Designing an antibody Fv against ribosomal protein uL23

A loop lysine, surrounded by side chains from both antibody chains, is the most distinctive residue of this site. It belongs to large ribosomal subunit protein uL23 from a Thermoplasmata archaeon. Every structure here, and every gain, loss or lack of change, is a computed estimate rather than a measurement.

Target: MSDLRHRILLHAYVTEKSMDEMERQNKLEFKVDQRATRAEVKRAVEQIYQCKVDKVNVKIVKAGKIATVRFKKEYSAEDIGSRAGVF

Starting Fv: VH: EVQLVESGAEVKKPGASVKVSCKASGYTSTGHVMHWVRQAPGQRLEWMGWIRYNGRLSKYSQKFQDRVTITRDTSASTAYMELSSLRSEDTAIYYCARQDVNWGYRGGRTYKTIEFYWGQGTLVTVSS VL: QSALTQPASVSGSPGQSITISCTGTSSNIGNSDDVSWFQQHPGKAPKLMLYDVSKRKSGVSSRFSGSKSGNTASLTISGLQAEDEADYYCSSDTDDDLFVFGGGTKLTVL

A model of the two together, with the target as the first chain:
């Protein structure tokens, strides 16, 4: 589990916008490996947090590659964020 | 195994409100929502809304959004559905239905399963 | 209005195969993997038969199978038996996290 997180998911990416998205849209953001695909991010998040992901979007910013992960209705991004160390 | 027990049958007059409870036991660990679904005599299933396990988000069918409120008490493992401004056409059986996502192991691999658990149904009769 | 269209009724003889269709749009069937099928006998709560289009719930006979093509999901029951006589509902999650049922199909075994 920790090796998969190290390879694909680097760490939670926290801004005022990402905290708002978590509360309003059931999303979390992660800094991910530059070569990570949306499918790889989805699998990594589901495996690490034992959850169900709806979709993943990626963007490149000056800090690196950021993945925005939206969870299915059965899962709270806030609760998963707590487990991921966002708080 | 999750079991859902609903509150007892109710008889109401038009214009009143009804609040049906649904208590869960045998709780599983991953993620879930509690749906409310009704069925008038001889009619199809109608989805009314759901509430997430932590009570922090709910969604409603457009048909019912102005009259229904779904809440939960997480400490008591109980969800509630309240329907206001009752009419005779609201006479129906009201089900709670819990949709769980569970993780398991099979053949050395992790995988996700979906479970659906149904309450016994609560008959609400609206008559003048 | 039902967002998912099912035939009102279907019938078959014991031992035959039948298929029940569930037609929607790209937003609820076409692009969704969250299609489920429920069986309901008279006077009873519905029972989950299949989820994620084609996965059988534990304990459901392999006579029940599911598939999807385009905006149409299908439930197929092979080797039809008298106990299969029931109402069948499809369901799906929409893009907006809403939940929808099909209008239901009454299966009669002749």
């Amino acid at each position: 589990m920790s090796d998969l997180r190290h390879r694909i998911l680097l760490h939670a990416y926290v801004t005022e916008k990402s905290m708002d998205e978590m509360e309003r849209q059931n999303k979390l953001e992660f800094k991910v490996d530059q070569r990570a695909t949306r499918a790889e991010v989805k699998r990594a998040v589901e495996q690490i947090y034992q959850c169900k992901v709806d979709k993943v979007n990626v963007k490149i910013v000056k800090a690196g590659k950021i993945a925005t992960v939206r969870f299915k209705k059965e899962y709270s991004a806030e609760d998963i964020g707590s487990r991921a160390g966002v708080f | 195994e999750v079991q859902l027990v609903e509150s007892g049958a109710e008889v109401k007059k038009p214009g009143a409100s009804v609040k049906v409870s649904c208590k869960a036991s045998g709780y599983t660990s991953t993620g879930h929502v509690m749906h409310w679904v009704r069925q008038a005599p001889g009619q199809r299933l109608e989805w009314m809304g759901w509430i997430r396990y932590n009570g922090r988000l709910s969604k409603y069918s457009q048909k019912f959004q102005d009259r229904v409120t779904i809440t939960r008490d997480t400490s008591a493992s109980t969800a509630y559905m309240e329907l206001s401004s009752l009419r005779s056409e609201d006479t129906a059986i009201y089900y709670c239905a819990r949709q769980d996502v569970n993780w398991g192991y099979r053949g050395g691999r992790t995988y996700k399963t979906i479970e659906f658990y149904w309450g016994q149904g609560t008959l609400v009769t609206v008559s003048s | 209005q039902s967002a998912l269209t099912q035939p009102a009724s279907v019938s078959g003889s014991p031992g035959q195969s039948i298929t029940i269709s569930c037609t929607g749009t790209s937003s609820n069937i076409g692009n969704s993997d969250d299609v489920s099928w429920f069986q309901q006998h008279p006077g009873k709560a519905p029972k989950l038969m299949l989820y994620d289009v084609s996965k059988r719930k534990s304990g459901v006979s392999s006579r029940f199978s599911g598939s999807k093509s385009g905006n149409t999901a299908s439930l197929t029951i092979s080797g039809l038996q008298a106990e299969d006589e029931a109402d069948y509902y499809c369901s799906s999650d929409t893009d907006d996290d809403l939940f929808v049922f099909g209008g239901g199909t009454k299966l009669t075994v002749l």

The prefixes H: and L: mark the binder's heavy and light chains, and target residues have no prefix. Numbering is sequential along each chain. The lysine, Lys73, initially lies against H:Val33, H:His35, H:Trp50 and L:Asp97 and forms a salt bridge with L:Asp93. Each variant is made from, and compared with, the best design so far, called the reference.

Variant 1. With H:Val33Glu/H:Val101Trp, the modelled interface deteriorates sharply. In the reference, H:Val33 rests against Lys73, and H:Val101 in CDR-H3 against Glu74 and Tyr75. The variant has no reliable pose, so its contacts are unknown. Burying a charge or crowding the target loop with a large ring could each be responsible.

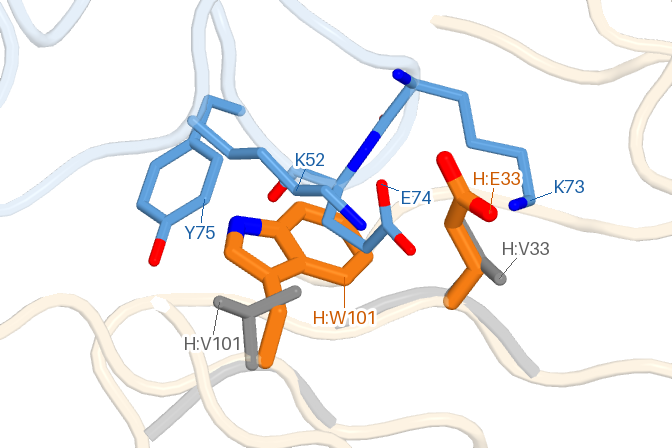
H:Val33Glu/H:Val101Trp overlaid on the reference pose near Lys73, Glu74 and Tyr75, with old side chains gray, new ones orange and target residues blue. Each close-up shows one of several predicted models, with close polar atoms joined by dashes; a bond that most other predictions lack is treated as absent in the text.

Variant 2. H:His32Tyr/H:Arg52Asp/H:Trp103Arg is far less likely to bind, by the model. Originally H:His32 grazes Glu74, H:Arg52 lies against Asn26, and H:Trp103 covers Gln50. No dependable complex emerges. Aspartate lacks arginine's reach and arginine lacks tryptophan's broad face, so lost packing is a plausible cause.

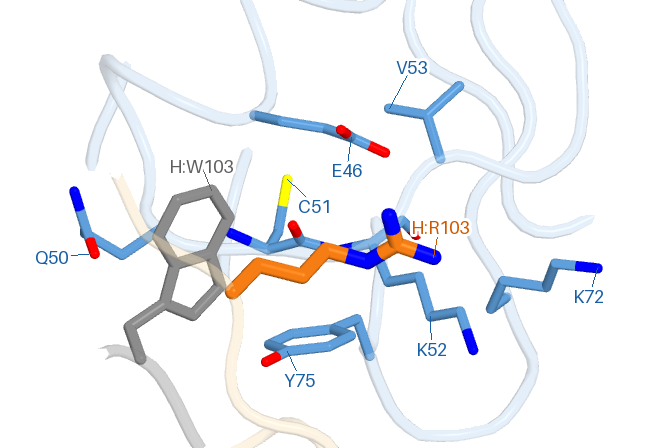
H:Trp103Arg overlaid on the reference pose near Gln50, Cys51 and Lys52.

Variant 3. For H:Leu57Arg/H:Lys112Arg/L:Asp97Glu, the modelled interaction gets stronger. H:Leu57 in CDR-H2 has no lasting contact, whereas arginine reaches the backbone of Glu23 and Arg24 and hydrogen-bonds there. H:Lys112 only brushes Lys52, but its replacement packs against it and forms a salt bridge with Glu46. L:Glu97 gives up most of the aspartate's contact with Lys73 but escapes the like charge of Asp54. Any of these could contribute, and all three replacements enter the reference.

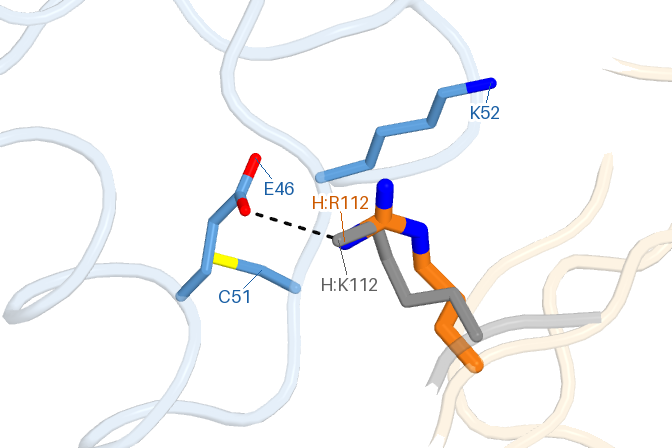
H:Lys112Arg beside Glu46, Cys51 and Lys52.

Variant 4. H:His32Ser/H:Gln99Glu is predicted to be very harmful. In the reference, the backbone of H:His32 hydrogen-bonds to that of Glu74, while H:Gln99 bonds to Lys73 and Glu74. The variant cannot be placed with confidence. Glutamate keeps glutamine's shape but loses its hydrogen-bond donor and brings negative charge near Glu74, which may explain the decline.

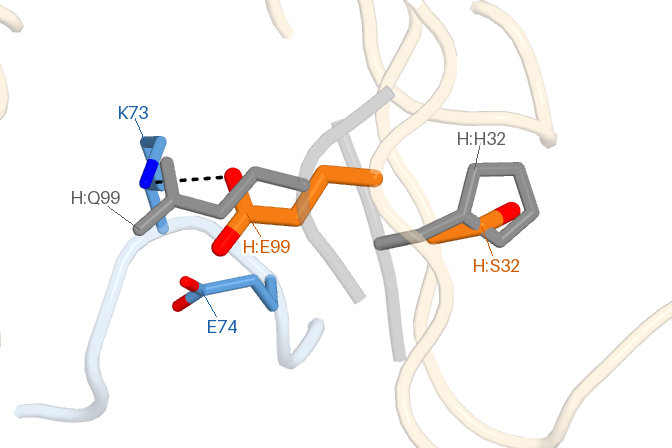
H:Gln99Glu and H:His32Ser beside Lys73 and Glu74.

Variant 5. The Fv carrying H:Trp50Lys/L:Asp34Trp is predicted to bind much more weakly. H:Trp50 normally lies against Lys73, and L:Asp34 in CDR-L1 pairs with Lys52 and Lys72. No convincing pose remains. The replacements would put a positive charge beside one lysine and remove an acidic partner from the others, both plausible costs.

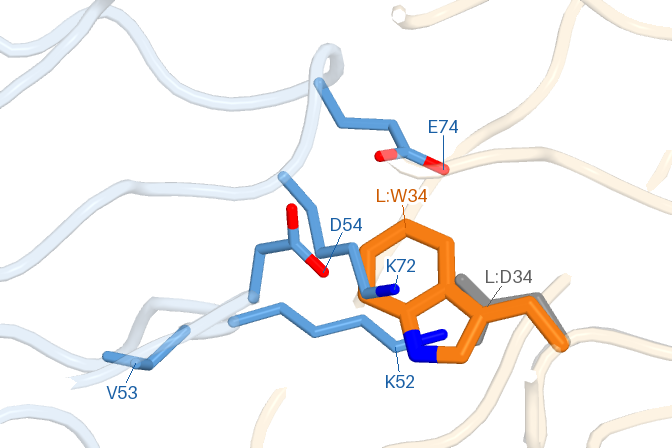
L:Asp34Trp overlaid on the reference pose near Lys52, Lys72 and Glu74.

Variant 6. H:His32Asn/H:Arg57Asn makes the modelled interaction far weaker, leaving the pose uncertain. Asparagine is probably too short to preserve H:Arg57's bonds to the Glu23 and Arg24 backbone. H:His32 bonds to Glu74 through its main chain, so that contact does not readily explain any effect of changing its side chain.

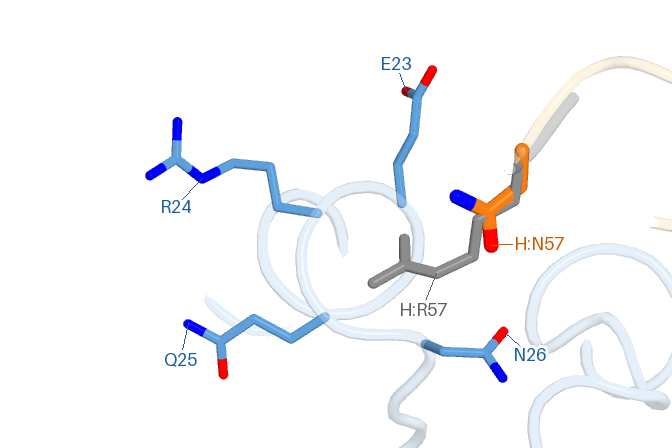
H:Arg57Asn overlaid on the reference pose near Glu23, Arg24, Gln25 and Asn26.

Variant 7. After H:Trp50Glu/L:Asp95Tyr, binding is much less likely, by the model. The reference has H:Trp50 against Lys73 and the L:Asp95 backbone bonded to Arg70, while the variant finds no trustworthy arrangement. Both a positive and a negative replacement of H:Trp50 have now accompanied large losses. This suggests its ring matters, although neither was tested alone.

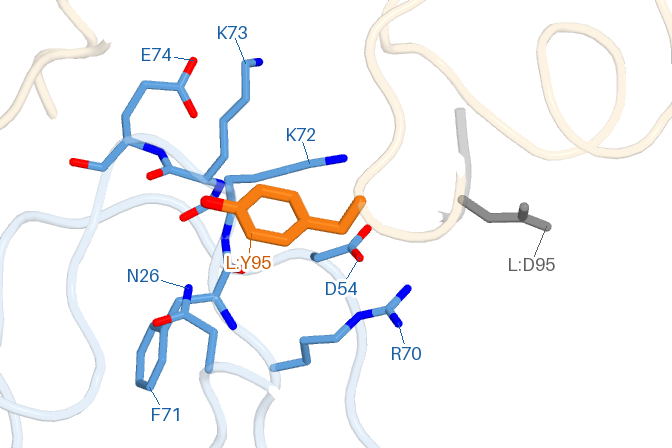
L:Asp95Tyr overlaid on the reference pose near Arg70, Phe71 and Lys73.

Variant 8. H:His32Leu/H:Arg112Lys/L:Asp34Gly is predicted to do great harm. At stake are the H:His32 backbone bond to Glu74, the H:Arg112 salt bridge to Glu46, and the pairing of L:Asp34 with Lys52 and Lys72. Glycine cannot keep that pairing, but without a credible pose the damage cannot be located.

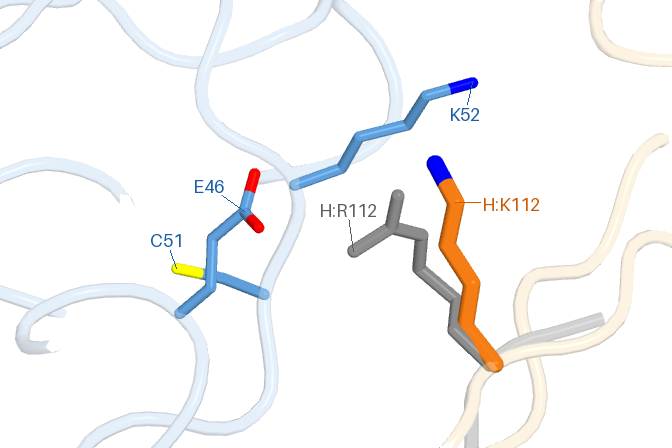
H:Arg112Lys overlaid on the reference pose near Glu46, Cys51 and Lys52.

Variant 9. With H:Arg112Phe/L:Asp52Leu, the modelled interface improves greatly. Phenylalanine gives up the salt bridge to Glu46 and instead packs against Glu46, Cys51 and Lys52. L:Leu52 only skims Lys52, which loses its salt bridges to L:Asp52 and L:Asp34. Meanwhile H:Val101 gains contact with Lys52, H:Asn54 bonds to Ser76, and H:Trp103 moves its hydrogen bond from the Gln50 backbone to that of Glu46. Glutamate and lysine have nonpolar stems, and covering them may be worth more than exposed ion pairs. The two replacements cannot be credited separately, and both join the reference.

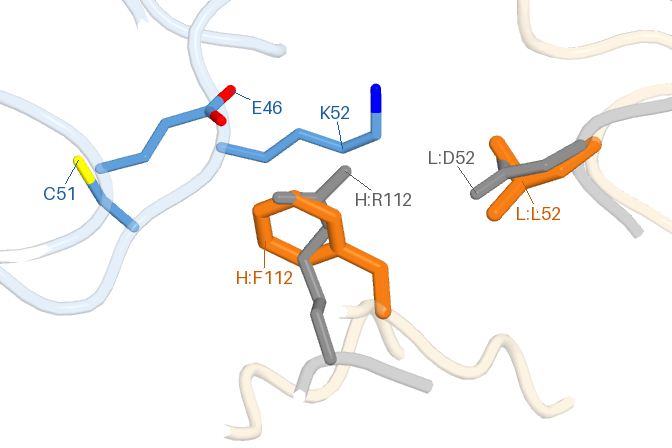
H:Arg112Phe and L:Asp52Leu with Glu46, Cys51 and Lys52.

Variant 10. H:Arg52Asp/H:Tyr105Pro/L:Asp34Leu is predicted to bind far more weakly. In this reference, H:Arg52 bonds to Asn26 and stretches along Glu74, Tyr75 and Ser76, while H:Tyr105 packs against and bonds to Gln47. No settled pose results. Relieving the repulsion between L:Asp34 and Glu74 apparently cannot offset the other changes, which may include proline distorting CDR-H3.

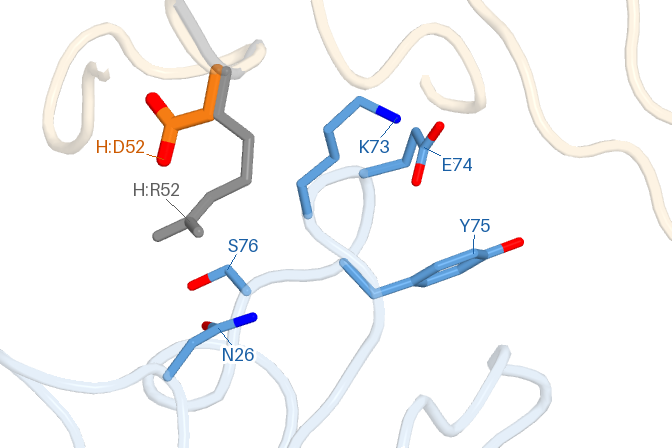
H:Arg52Asp overlaid on the reference pose near Asn26, Glu74, Tyr75 and Ser76.

Variant 11. The modelled interaction gets weaker with H:Gly31Glu/H:Trp103Asn/H:Tyr105Ala. H:Glu31 rests on Glu74 and Tyr75, which glycine hardly reaches. However, H:Trp103 spans Glu46, Gln47, Gln50 and Cys51, whereas asparagine engages only Gln50, and H:Ala105 loses hold of Gln47. The backbone bonds from H:His32 to Glu74 and H:Val101 to Tyr75 also disappear. New hydrogen bonds to Gln50 and Gln47 seem insufficient to replace the aromatic coverage.

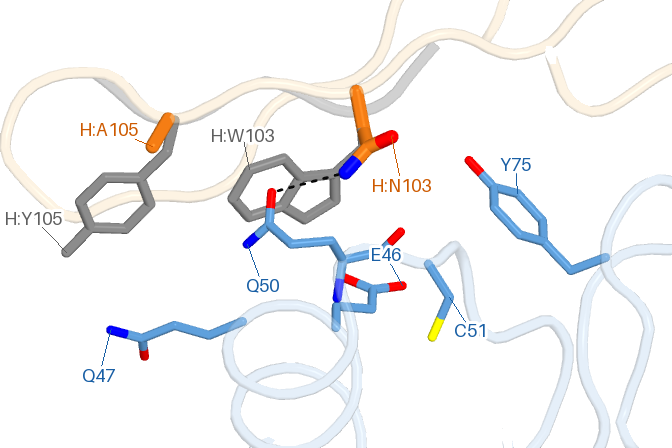
H:Trp103Asn/H:Tyr105Ala near Glu46, Gln47, Gln50 and Cys51.

Variant 12. H:Trp103Asp/L:Asp93Asn causes a steep deterioration in the modelled interface. H:Asp103 gains a salt bridge to Lys52 but abandons the tryptophan's contacts, and both H:Tyr105 and H:Phe112 lose packing. In CDR-L3, L:Asn93 retains only a hydrogen bond to Lys73, where aspartate pairs with Lys72 and Lys73. The wider losses suggest that H:Trp103 helps seat its aromatic neighbours.

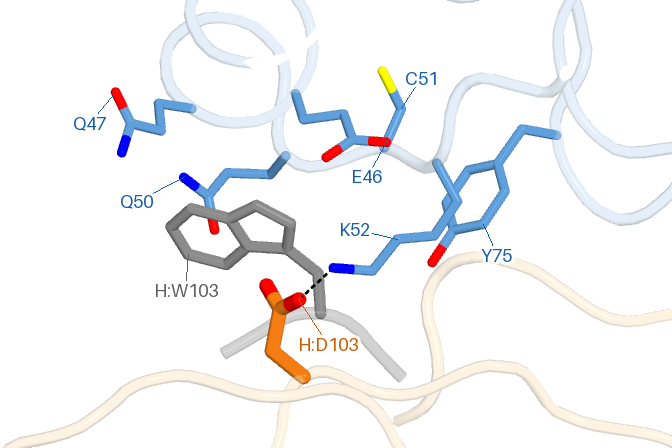
H:Trp103Asp near Glu46, Gln47, Gln50 and Lys52.

Variant 13. By the model, H:Arg52Leu/H:Arg57Asn/H:Phe112Arg is much less likely to bind. It removes the arginines that bond to Asn26 and to the Glu23 and Arg24 backbone, along with the ring against Glu46, Cys51 and Lys52. No reliable pose survives. An earlier reference accommodates H:Arg112, so the shortened CDR-H2 side chains may share responsibility.

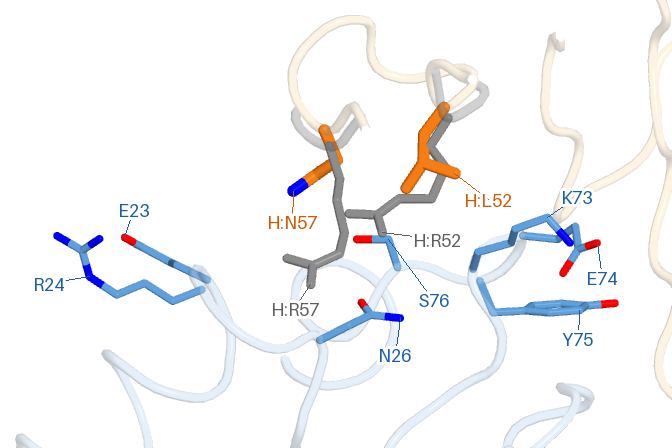
H:Arg52Leu/H:Arg57Asn overlaid on the reference pose near Glu23, Arg24, Asn26 and Tyr75.

Variant 14. H:Gln99Phe/H:Phe112Lys/L:Glu97Asp is predicted to be strongly harmful. H:Phe99 touches Glu74 but cannot make glutamine's hydrogen bonds to Lys73 and Glu74. H:Lys112 trades the ring's packing for a salt bridge to Glu46. L:Asp97, replacing a loosely engaged glutamate, pairs with Arg70 and packs against Lys73 but again approaches Asp54. CDR-H2 also loses bonds to Asn26 and Arg24. The new salt bridges apparently fail to cover these losses.

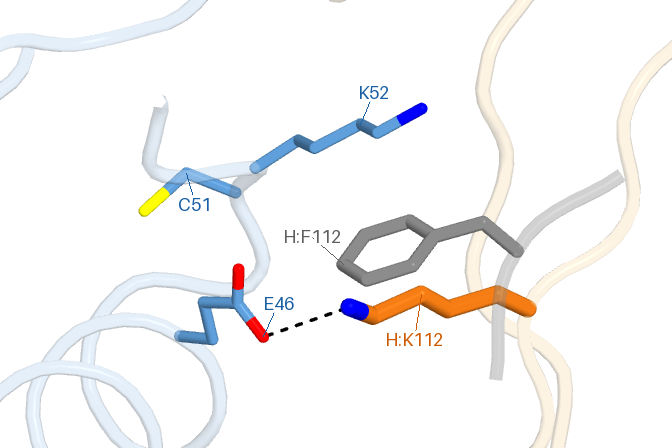
H:Phe112Lys beside Glu46, Cys51 and Lys52.

Variant 15. With H:Gly31Phe/H:Tyr53Phe/H:Thr110Arg, predicted binding becomes far weaker and no clear pose is found. H:Tyr53 lies against Ser76 and bonds to Asp79, presumably through the hydroxyl that phenylalanine lacks. H:Gly31 sits at the fringe of Glu74 and Tyr75, and H:Thr110 at the fringe of Glu46 and Gln47. Large side chains might crowd these positions, but that remains conjecture.

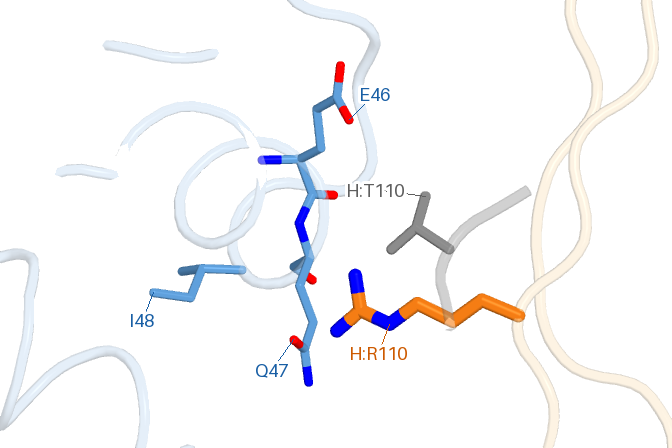
H:Thr110Arg overlaid on the reference pose near Glu46, Gln47 and Ile48.

Variant 16. H:Arg56Tyr/L:Asp33Glu/L:Glu97Thr weakens the modelled interaction. H:Arg56 pairs with Glu78, whereas tyrosine finds no steady partner. The longer L:Glu33 keeps Lys52 but exchanges Lys72 for Lys42, and L:Thr97 loses the glutamate's faint contacts. H:Arg52 takes over Glu78 and L:Asp34 takes over Lys72, yet H:Arg57 lifts away from Gln25 and Asn26. This reshuffling offers no single clear cause.

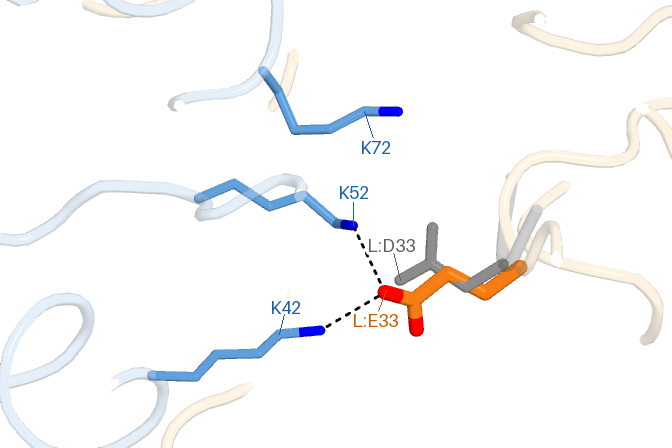
L:Asp33Glu with Lys42, Lys52 and Lys72.

Variant 17. Under H:Phe112Glu/L:Asp93Glu/L:Asp95Arg, the modelled interface deteriorates severely. H:Glu112 forms salt bridges with Lys52 and Lys72 but loses the ring's contact with Glu46 and Cys51. L:Glu93 keeps Lys73 and drops Lys72, while L:Arg95 preserves the backbone bond to Arg70. H:Trp103 also loses its bond to Glu46, and L:Asp33 its pairing with Lys52. Again, ion pairs seem a poor substitute for packing here.

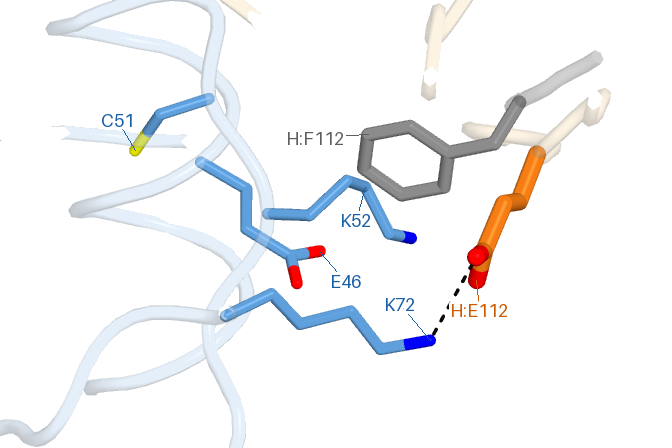
H:Phe112Glu with Glu46, Cys51, Lys52 and Lys72.

The best design overall is variant 9, which differs from the start by H:Leu57Arg/H:Lys112Phe/L:Asp52Leu/L:Asp97Glu. It has a confidently modelled interface and is predicted to bind much more tightly than the starting Fv.

Final Fv: VH: EVQLVESGAEVKKPGASVKVSCKASGYTSTGHVMHWVRQAPGQRLEWMGWIRYNGRRSKYSQKFQDRVTITRDTSASTAYMELSSLRSEDTAIYYCARQDVNWGYRGGRTYFTIEFYWGQGTLVTVSS VL: QSALTQPASVSGSPGQSITISCTGTSSNIGNSDDVSWFQQHPGKAPKLMLYLVSKRKSGVSSRFSGSKSGNTASLTISGLQAEDEADYYCSSDTDDELFVFGGGTKLTVL

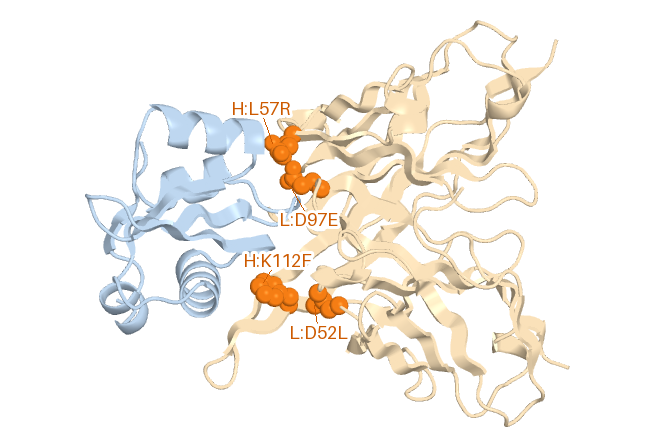
The whole final complex, with the target pale blue, the binder pale orange and side chains that differ from the start as orange spheres.

What the predictions favor for this target is aromatic coverage bordered by specific polar contacts, though every variant combines replacements and single-position preferences remain inferences. The surface from Glu46 to Lys52 suits the rings of H:Trp103, H:Tyr105 and H:Phe112. The loop from Lys73 to Tyr75 suits compact valines at H:33 and H:101, tryptophan at H:50 and a neutral amide at H:99, with H:His32 alongside.

In CDR-H2, the predictions favor long arginines at H:52, H:56 and H:57, reaching Asn26, Glu78 and the Glu23 and Arg24 backbone, with H:Tyr53 bonding to Asp79. On the light chain, aspartates at L:33 and L:93 serve Lys52, Lys72 and Lys73, while L:52 need not be acidic. The changes to avoid are shortening those arginines, crowding or adding charge to the pocket around Lys73 and Glu74, and exchanging a well-packed ring for a salt bridge.